Nanobody recognition of Immunity protein 10

The target is Immunity protein 10 from Actinomycetes, or possibly one domain of it. Its binding site is built mostly from beta strands, with hydrophobic side chains set among polar and acidic ones.

Target sequence: MVTLTIRDIEIDDDSPMLLVGMGEHLDEDGFNIIFTANLQHNEYQENSNWPEGESYCVTNTDGLTSFGGVTEVDLDGSSLRMTFSEKTALVMELPDRELMFQIAPGVTDLNALSRILKSIFTCGRPEYHPRLTGLPLG

Starting nanobody (VHH) sequence: EVQLVESGGGVVQPGRSLRLSCAASGFDIGLYWMHWVRQAPGKGLEWIGNIFPLGFTRYNPSLKSLVTISRDDSTNTLYLQMNSLRAEDTAIYYCARQEGWGRRFKYWGKGTLVTVSS

This is the structural model for those sequences.
């Protein structure tokens, strides 16, 4: 398990598009990761939900995107733990399959973060959904 | 290696429409955040918009009614549709691949010139 201190979070809830970006320093070099989802079901946009039509996305520090690949998400206070499939961790060049995001004080509204992460990770097909613990908070 | 080649520019009359292409090689365009930017003569760079891997687009608010960004994953090509062209749309148009978070662009094309003239 690798622990990363998260000092900047962007939440963009422009439904049907959801985005959460997290990083050690979003304006500088360092680890960052983006989660996105498209909540719209539209027969014209079959190709817009790669690869089987509906999945959330993970975008790594270099800008490469993977569809699905998160297997567990656990939010406990300001500690956000995520586990990725071995394939996704390798392809995305993650520092480990299991990442602990320690969210620095005052970076974000943790209740808002927990709600949007739940919406992202439960979109699309069930086979892409991680096990969720502590989402939403409360 | 990563390459981006814009095409489809040229001289066009005001009020007409034009579609620009950006052919990508060395990477899968559907897996990256892709952007269009332009530079009018003697001006700085102006962001036009982007497209996400999930197919969502975002636009510069001043241009959103005039432009459409799309992508064809099977040909690895990004498109910019521009409508109701005006002389102020005269510029070199570039496509760019986003590196990480933010609009930091490591890979750019050489651009394609659009001239809107009577």
């Amino acid at each position: 398990m690798v622990t990363l201190t998260i000092r900047d979070i962007e939440i963009d809830d422009d439904s049907p598009m959801l985005l959460v970006g997290m990083g050690e320093h979003l304006d500088e070099d360092g680890f960052n990761i983006i989660f996105t989802a498209n909540l719209q079901h539209n027969e014209y946009q079959e190709n817009s939900n790669w690869p089987e039509g509906e999945s959330y996305c993970v975008t790594n520090t270099d800008g490469l995107t993977s569809f699905g690949g998160v297997t567990e998400v656990d939010l406990d206070g300001s500690s956000l733990r995520m586990t990725f499939s071995e394939k996704t961790a390798l392809v995305m060049e993650l520092p480990d399959r299991e990442l602990m995001f320690q969210i620095a004080p005052g970076v974000t509204d943790l209740n808002a973060l927990s709600r949007i992460l739940k919406s992202i990770f439960t979109c699309g097909r069930p086979e892409y959904h991680p096990r969720l613990t502590g989402l939403p908070l409360g | 290696e990563v390459q981006l080649v814009e095409s489809g520019g040229g001289v066009v009359q005001p009020g007409r429409s034009l579609r620009l292409s950006c052919a990508a090689s060395g990477f899968d365009i559907g897996l990256y955040w892709m952007h269009w930017v332009r530079q009018a003569p003697g001006k700085g760079l102006e962001w036009i918009g982007n497209i996400f891997p999930l197919g969502f687009t975002r636009y510069n608010p001043s241009l959103k009614s005039l432009v459409t960004i799309s992508r064809d994953d099977s040909t690895n090509t990004l498109y910019l549709q521009m409508n109701s062209l005006r002389a102020e749309d005269t510029a070199i148009y570039y496509c760019a691949r986003q590196e990480g978070w933010g609009r930091r662009f490591k890979y750019w094309g050489k651009g394609t010139l659009v001239t809107v003239s009577s």

Nothing here is measured; every structure and outcome is computed. Residues are numbered sequentially along each chain, not by an antibody scheme, and all mutations are in the binder.

At the start, the binder's CDR1 lies along target G63, L64 and T65, with W33 against target L19 and I34. CDR2 covers target M17, T36 and their neighbours, and its R58 pairs with target D12. In CDR3, G100 forms a backbone hydrogen bond with target T61, and W101 rests around target G21 and M22.

1. The combination Y32F, P53L, L54I and R58D appears detrimental to predicted binding and is dropped. The variant has no reliable pose, so only the old contacts offer clues. Y32 lies against target G63 and L64, P53 against target T65, and L54 among target T36, A37, N38, C57 and F67. R58D replaces the salt-bridge partner of target D12 with a like charge, a plausible cost that cannot be separated from the other mutations.

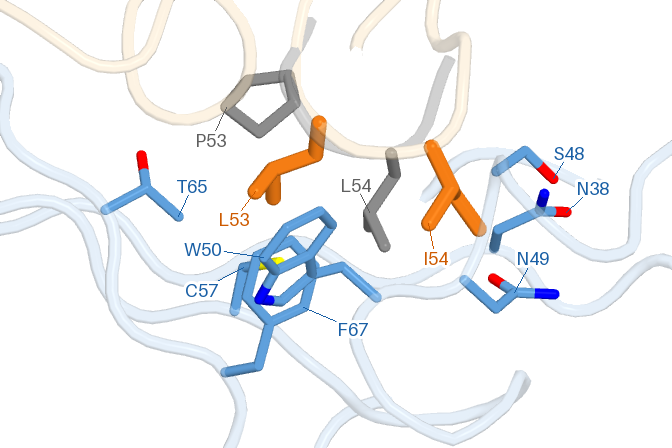
L54I and P53L are laid onto the earlier pose near target N38, C57, T65 and F67, with old side chains gray, new ones orange and target residues blue. Here and below, any dashes link polar atoms that lie close in one sampled model; a bond that most other predictions lack is treated as absent in the text.

2. Given R104D in CDR3, the model would expect essentially unaltered binding, and arginine stays. R104 only grazes target E28, and the aspartate finds no lasting partner, which may explain why reversing the charge matters so little. New contacts elsewhere, including L54 with target W50, bring no net benefit.

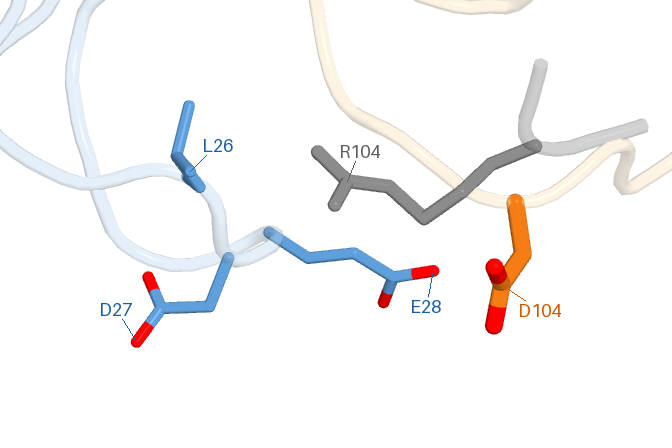
R104D is shown near target L26, D27 and E28.

3. The D28W, L31I, W33I and P53T variant is predicted to bind far less avidly than the best design so far and is discarded. It cannot be placed on the target with confidence. Binder D28 has no regular contact to lose, but L31 hydrogen-bonds to target T65, W33 covers target L19 and I34, and P53 leans on target T65. Beta-branched replacements may fit these surfaces poorly, though none is tested alone.

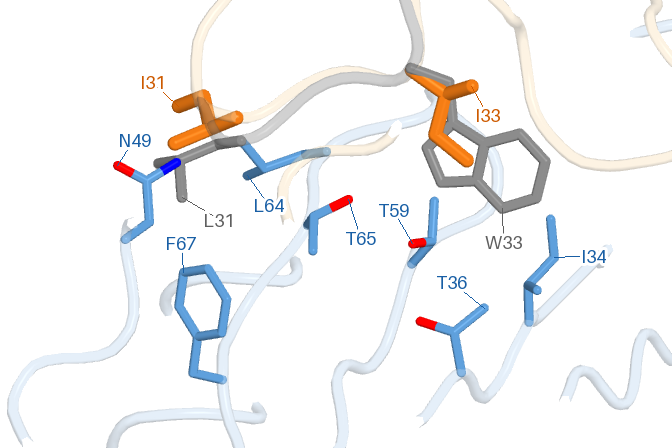
L31I and W33I are shown with target I34, T36, L64 and T65.

4. The predicted affinity class for L31M with R58M is compromised, and neither is kept. No dependable pose emerges. Methionine cannot reproduce the salt bridge from R58 to target D12, and it may sit less snugly than L31 against target L64. Either change could account for the loss.

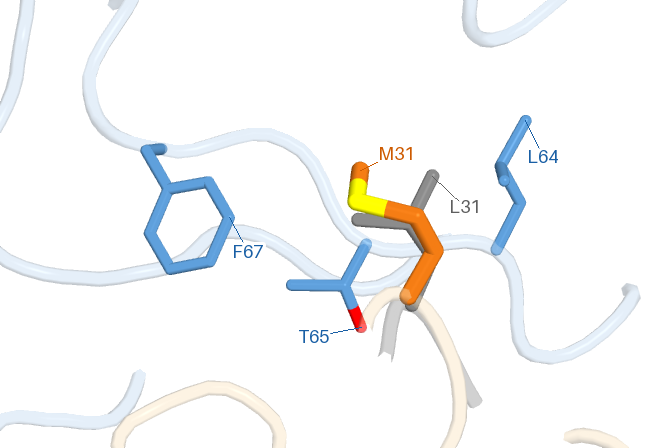
L31M is shown beside target L64, T65 and F67.

5. For E99S with G102R versus the best design so far, the predicted binding advantage goes to the variant, and both are carried forward. E99 holds a negative charge near target D62, whereas the neutral serine only brushes target T61 and D62. Position 102, previously without a steady contact, now forms salt bridges with target D8 and E10. Both CDR3 mutations plausibly suit this acidic surface, one by easing repulsion and the other by adding attraction.

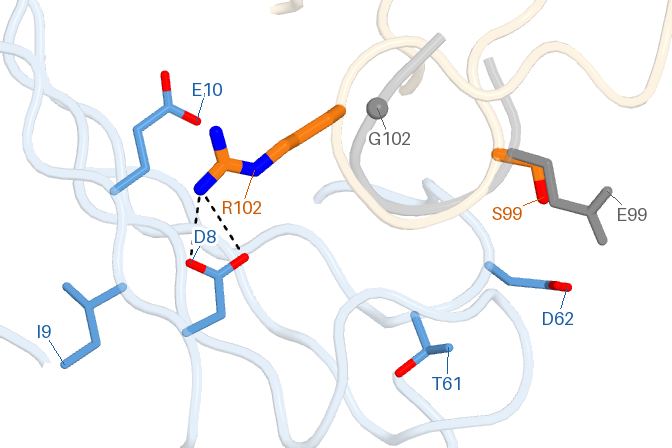
G102R and E99S are shown with target D8, E10, T61 and D62.

6. W33F in CDR1 appears beneficial to predicted binding and is retained. The tryptophan, by now resting on target L19 and T36, gives way to a phenylalanine against target I34 and T59, while binder F52 gains contact with target L19. The smaller ring probably lets these aromatic residues share the hydrophobic patch more comfortably.

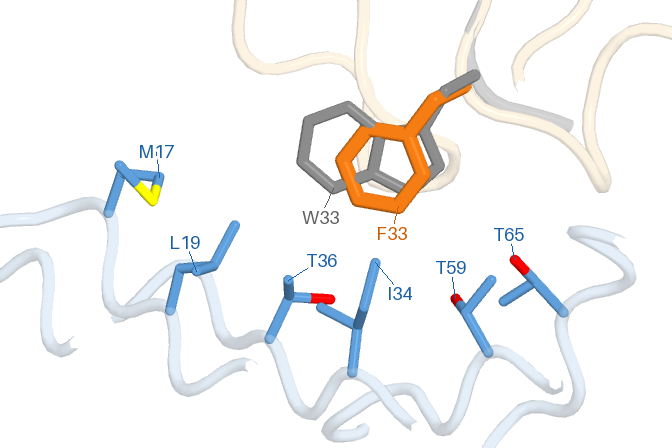
W33F is shown among target L19, I34, T36 and T59.

7. Given P53S, R97K, R102F and R104W, the model would expect greatly diminished binding, and the set is rejected. The salt bridges from R97 to target D62 and from R102 to target D8 disappear, as does the contact of P53 with target T65. The nanobody adopts a different pose, with F102 on target E10 and L19, and position 104 moving from target E28 to target L19 and T36. The new aromatic contacts seem a poor exchange for those lost.

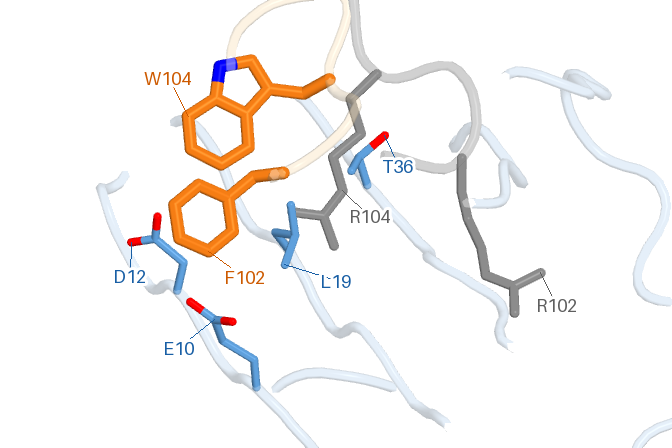
R104W and R102F are shown near target E10, L19 and T36, with the old binder laid onto the new pose.

8. The F33S, F52M, S99K and G100M variant is expected to bind much less avidly than the best design so far and is set aside. S33 no longer reaches target I34 and T59, and M52 keeps target M17 but loses target L19 and T36. K99 meets target D62 and G63, while M100 trades the backbone bond to target T61 for contact with target D27, E28 and N32. Thinner hydrophobic packing and the missing bond may both contribute.

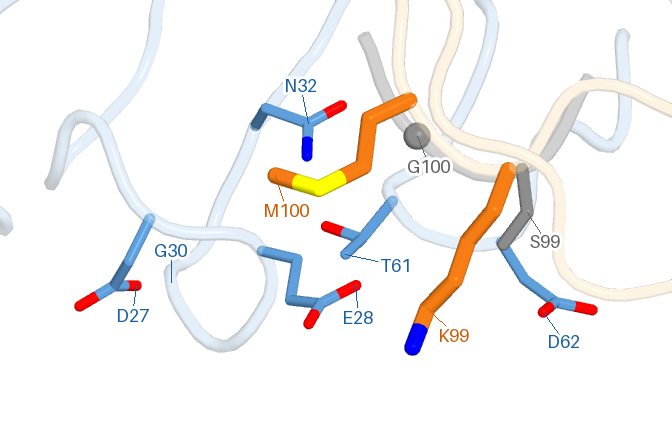
G100M and S99K are shown with target D27, E28, N32, T61 and D62.

9. The predicted affinity class for F33N is severely compromised, so phenylalanine remains. Asparagine loses the packing against target I34 and T59 and gains nothing stable in return. Together with round 6, this suggests that the position needs a substantial nonpolar side chain, with phenylalanine fitting better than the bulkier tryptophan.

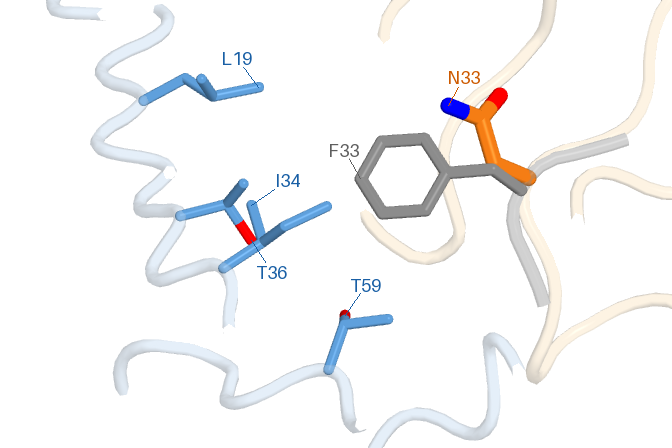
F33N is shown among target L19, I34, T36 and T59.

10. For W101I versus the best design so far, the modelled binding advantage lies with the variant, which is adopted. Isoleucine keeps the contacts with target D8, G21, M22, N32 and I34, gives up those with target E10 and G23, and hydrogen-bonds through its backbone to target N32. Neighbouring R102 gains hydrogen bonds with target E10 and the backbone of target I9. The smaller side chain may allow CDR3 to settle closer against this strand.

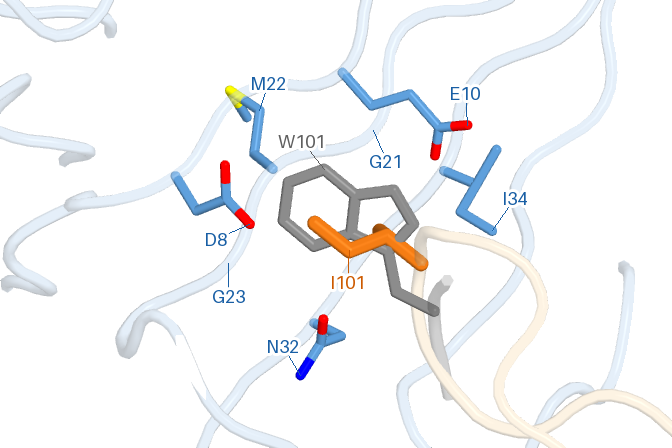
W101I is shown with target D8, E10, G21, M22, N32 and I34.

11. G100V appears highly detrimental to predicted binding and is not kept. Glycine makes a backbone hydrogen bond with target T61, and the valine variant yields no trustworthy pose. A side chain here may crowd the interface or forbid a backbone shape that glycine permits, a reading consistent with the loss of that bond in round 8.

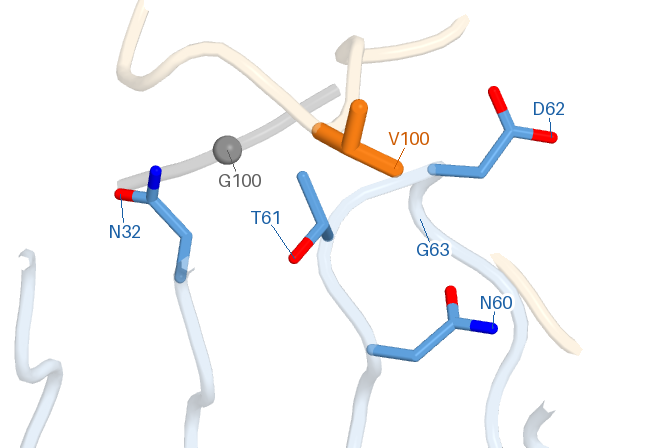
G100V is laid onto the earlier pose near target N32, T61 and D62.

12. Given F52D, S99A, I101W and R102K, the model would expect sharply diminished binding, and none is retained. D52 abandons the contacts with target M17, L19 and T36, a largely nonpolar surface ill suited to a carboxylate. A99 lacks the hydrogen bond that serine now makes to the backbone of target T61, and W101 reverses round 10. K102 still pairs with target D8 but loses the hydrogen bonds to target I9 and E10. The share of each mutation is unresolved.

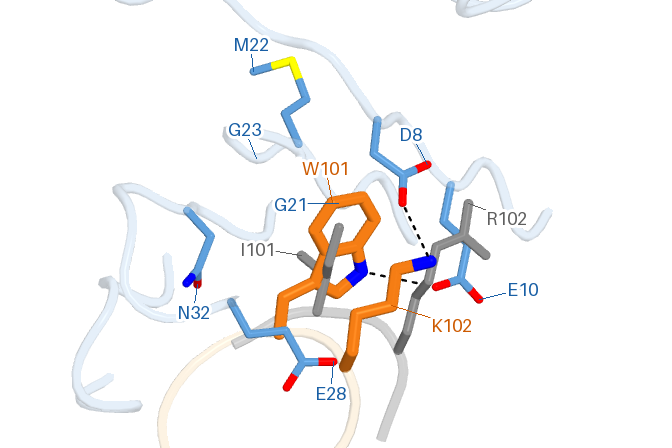
I101W and R102K are shown with target D8, E10, M22, E28 and N32.

13. The I29L, R58K, R103N and F105L variant is predicted to bind more avidly than the best design so far and replaces it. K58 preserves the salt bridges that arginine by now makes with target D12 and D14. Binder positions 29, 103 and 105 have no persistent target contact before or after. Elsewhere, R102 gains packing against target D8 and R104 loses a hydrogen bond to target L26. These contacts do not explain the gain.

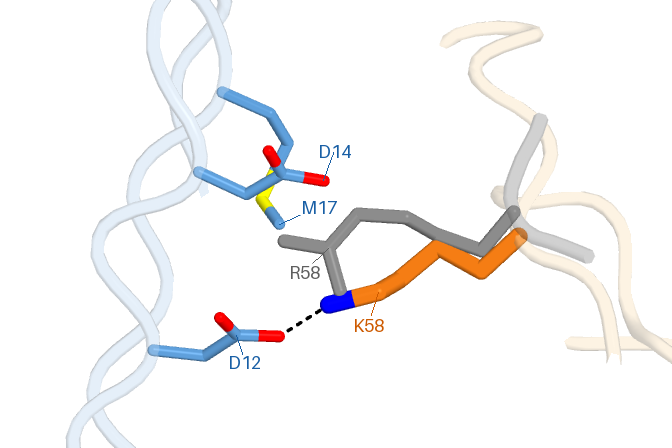
R58K is shown beside target D12, D14 and M17.

14. The predicted affinity class for F56Y with Q98G is heavily compromised, and the pair is dropped. Y56 keeps the contact with target M17 and adds hydrogen bonds to target D14. Q98 only skims target I34, D62 and G63, and glycine skims just the last. Yet G100 loses its bond to target T61, and S99 its packing against target D62, so a disturbance of CDR3 may outweigh the new bonds.

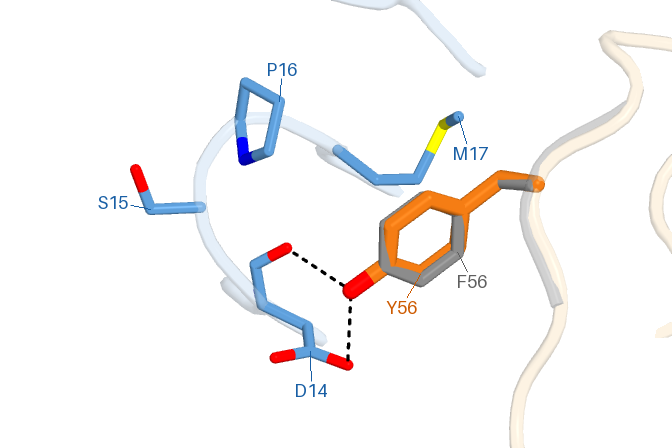
F56Y is shown with target D14, S15, P16 and M17.

15. For Q98L versus the best design so far, the predicted binding advantage stays with the existing design by a wide margin. Leucine loses the glutamine's faint contacts, and the backbone bonds from G100 to target T61 and from I101 to target N32 vanish. A new salt bridge from R104 to target D29 does not compensate. Since both replacements of Q98 coincide with loss of the G100 bond, glutamine probably supports the shape of CDR3.

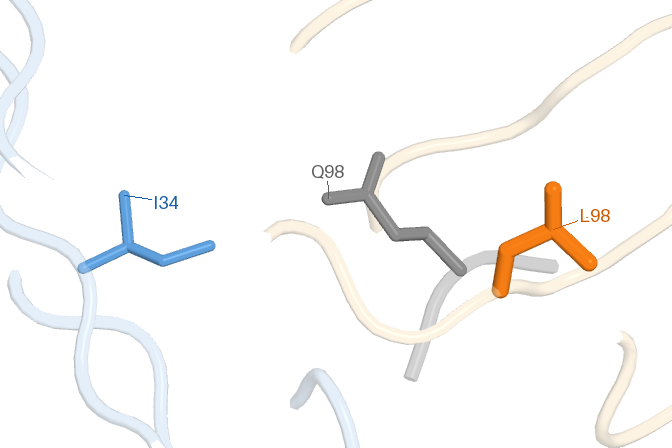
Q98L is shown near target I34.

The best design overall comes from round 13 and carries I29L, W33F, R58K, E99S, W101I, G102R, R103N and F105L. It is predicted to bind far better than the starting nanobody, with a confidently modelled interface.

Final sequence: EVQLVESGGGVVQPGRSLRLSCAASGFDLGLYFMHWVRQAPGKGLEWIGNIFPLGFTKYNPSLKSLVTISRDDSTNTLYLQMNSLRAEDTAIYYCARQSGIRNRLKYWGKGTLVTVSS

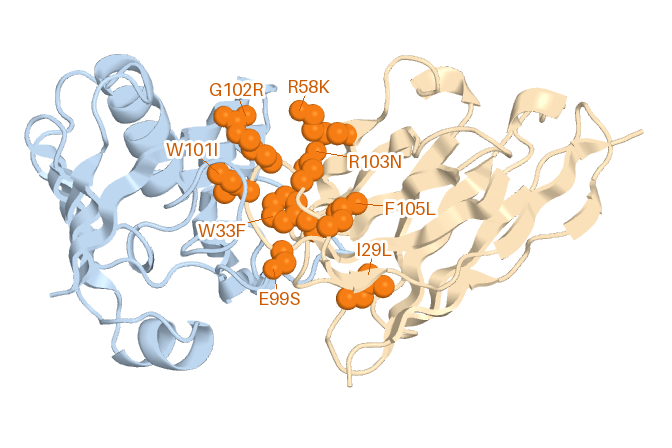
The final complex is shown with the target pale blue, the binder pale orange and the side chains that differ from the start as orange spheres.

Against this target, the predictions favor compact hydrophobic packing combined with charges that complement the acidic residues. Binder F33 and F52 cover the patch formed by target M17, L19, I34 and T36, and isoleucine is preferred to tryptophan at position 101. Basic side chains at binder positions 58 and 102 meet target D12 and D14, and target D8 and E10, respectively, while a small neutral serine at 99 sits beside target D62. Binder L31, Y32, P53 and L54 complete the interface around target L64, T65 and F67, although the evidence for them, as for positions 52, 58, 99 and 102, comes only from combined mutations.

The predictions also favor preserving the CDR3 backbone bond to target T61, with glycine at binder position 100 and glutamine at 98. The clearest things to avoid are replacing either of these and putting a small polar residue at position 33. Acidic side chains facing the target's carboxylates look unfavorable too, as do extra contacts gained at the expense of the loop's backbone hydrogen bonds.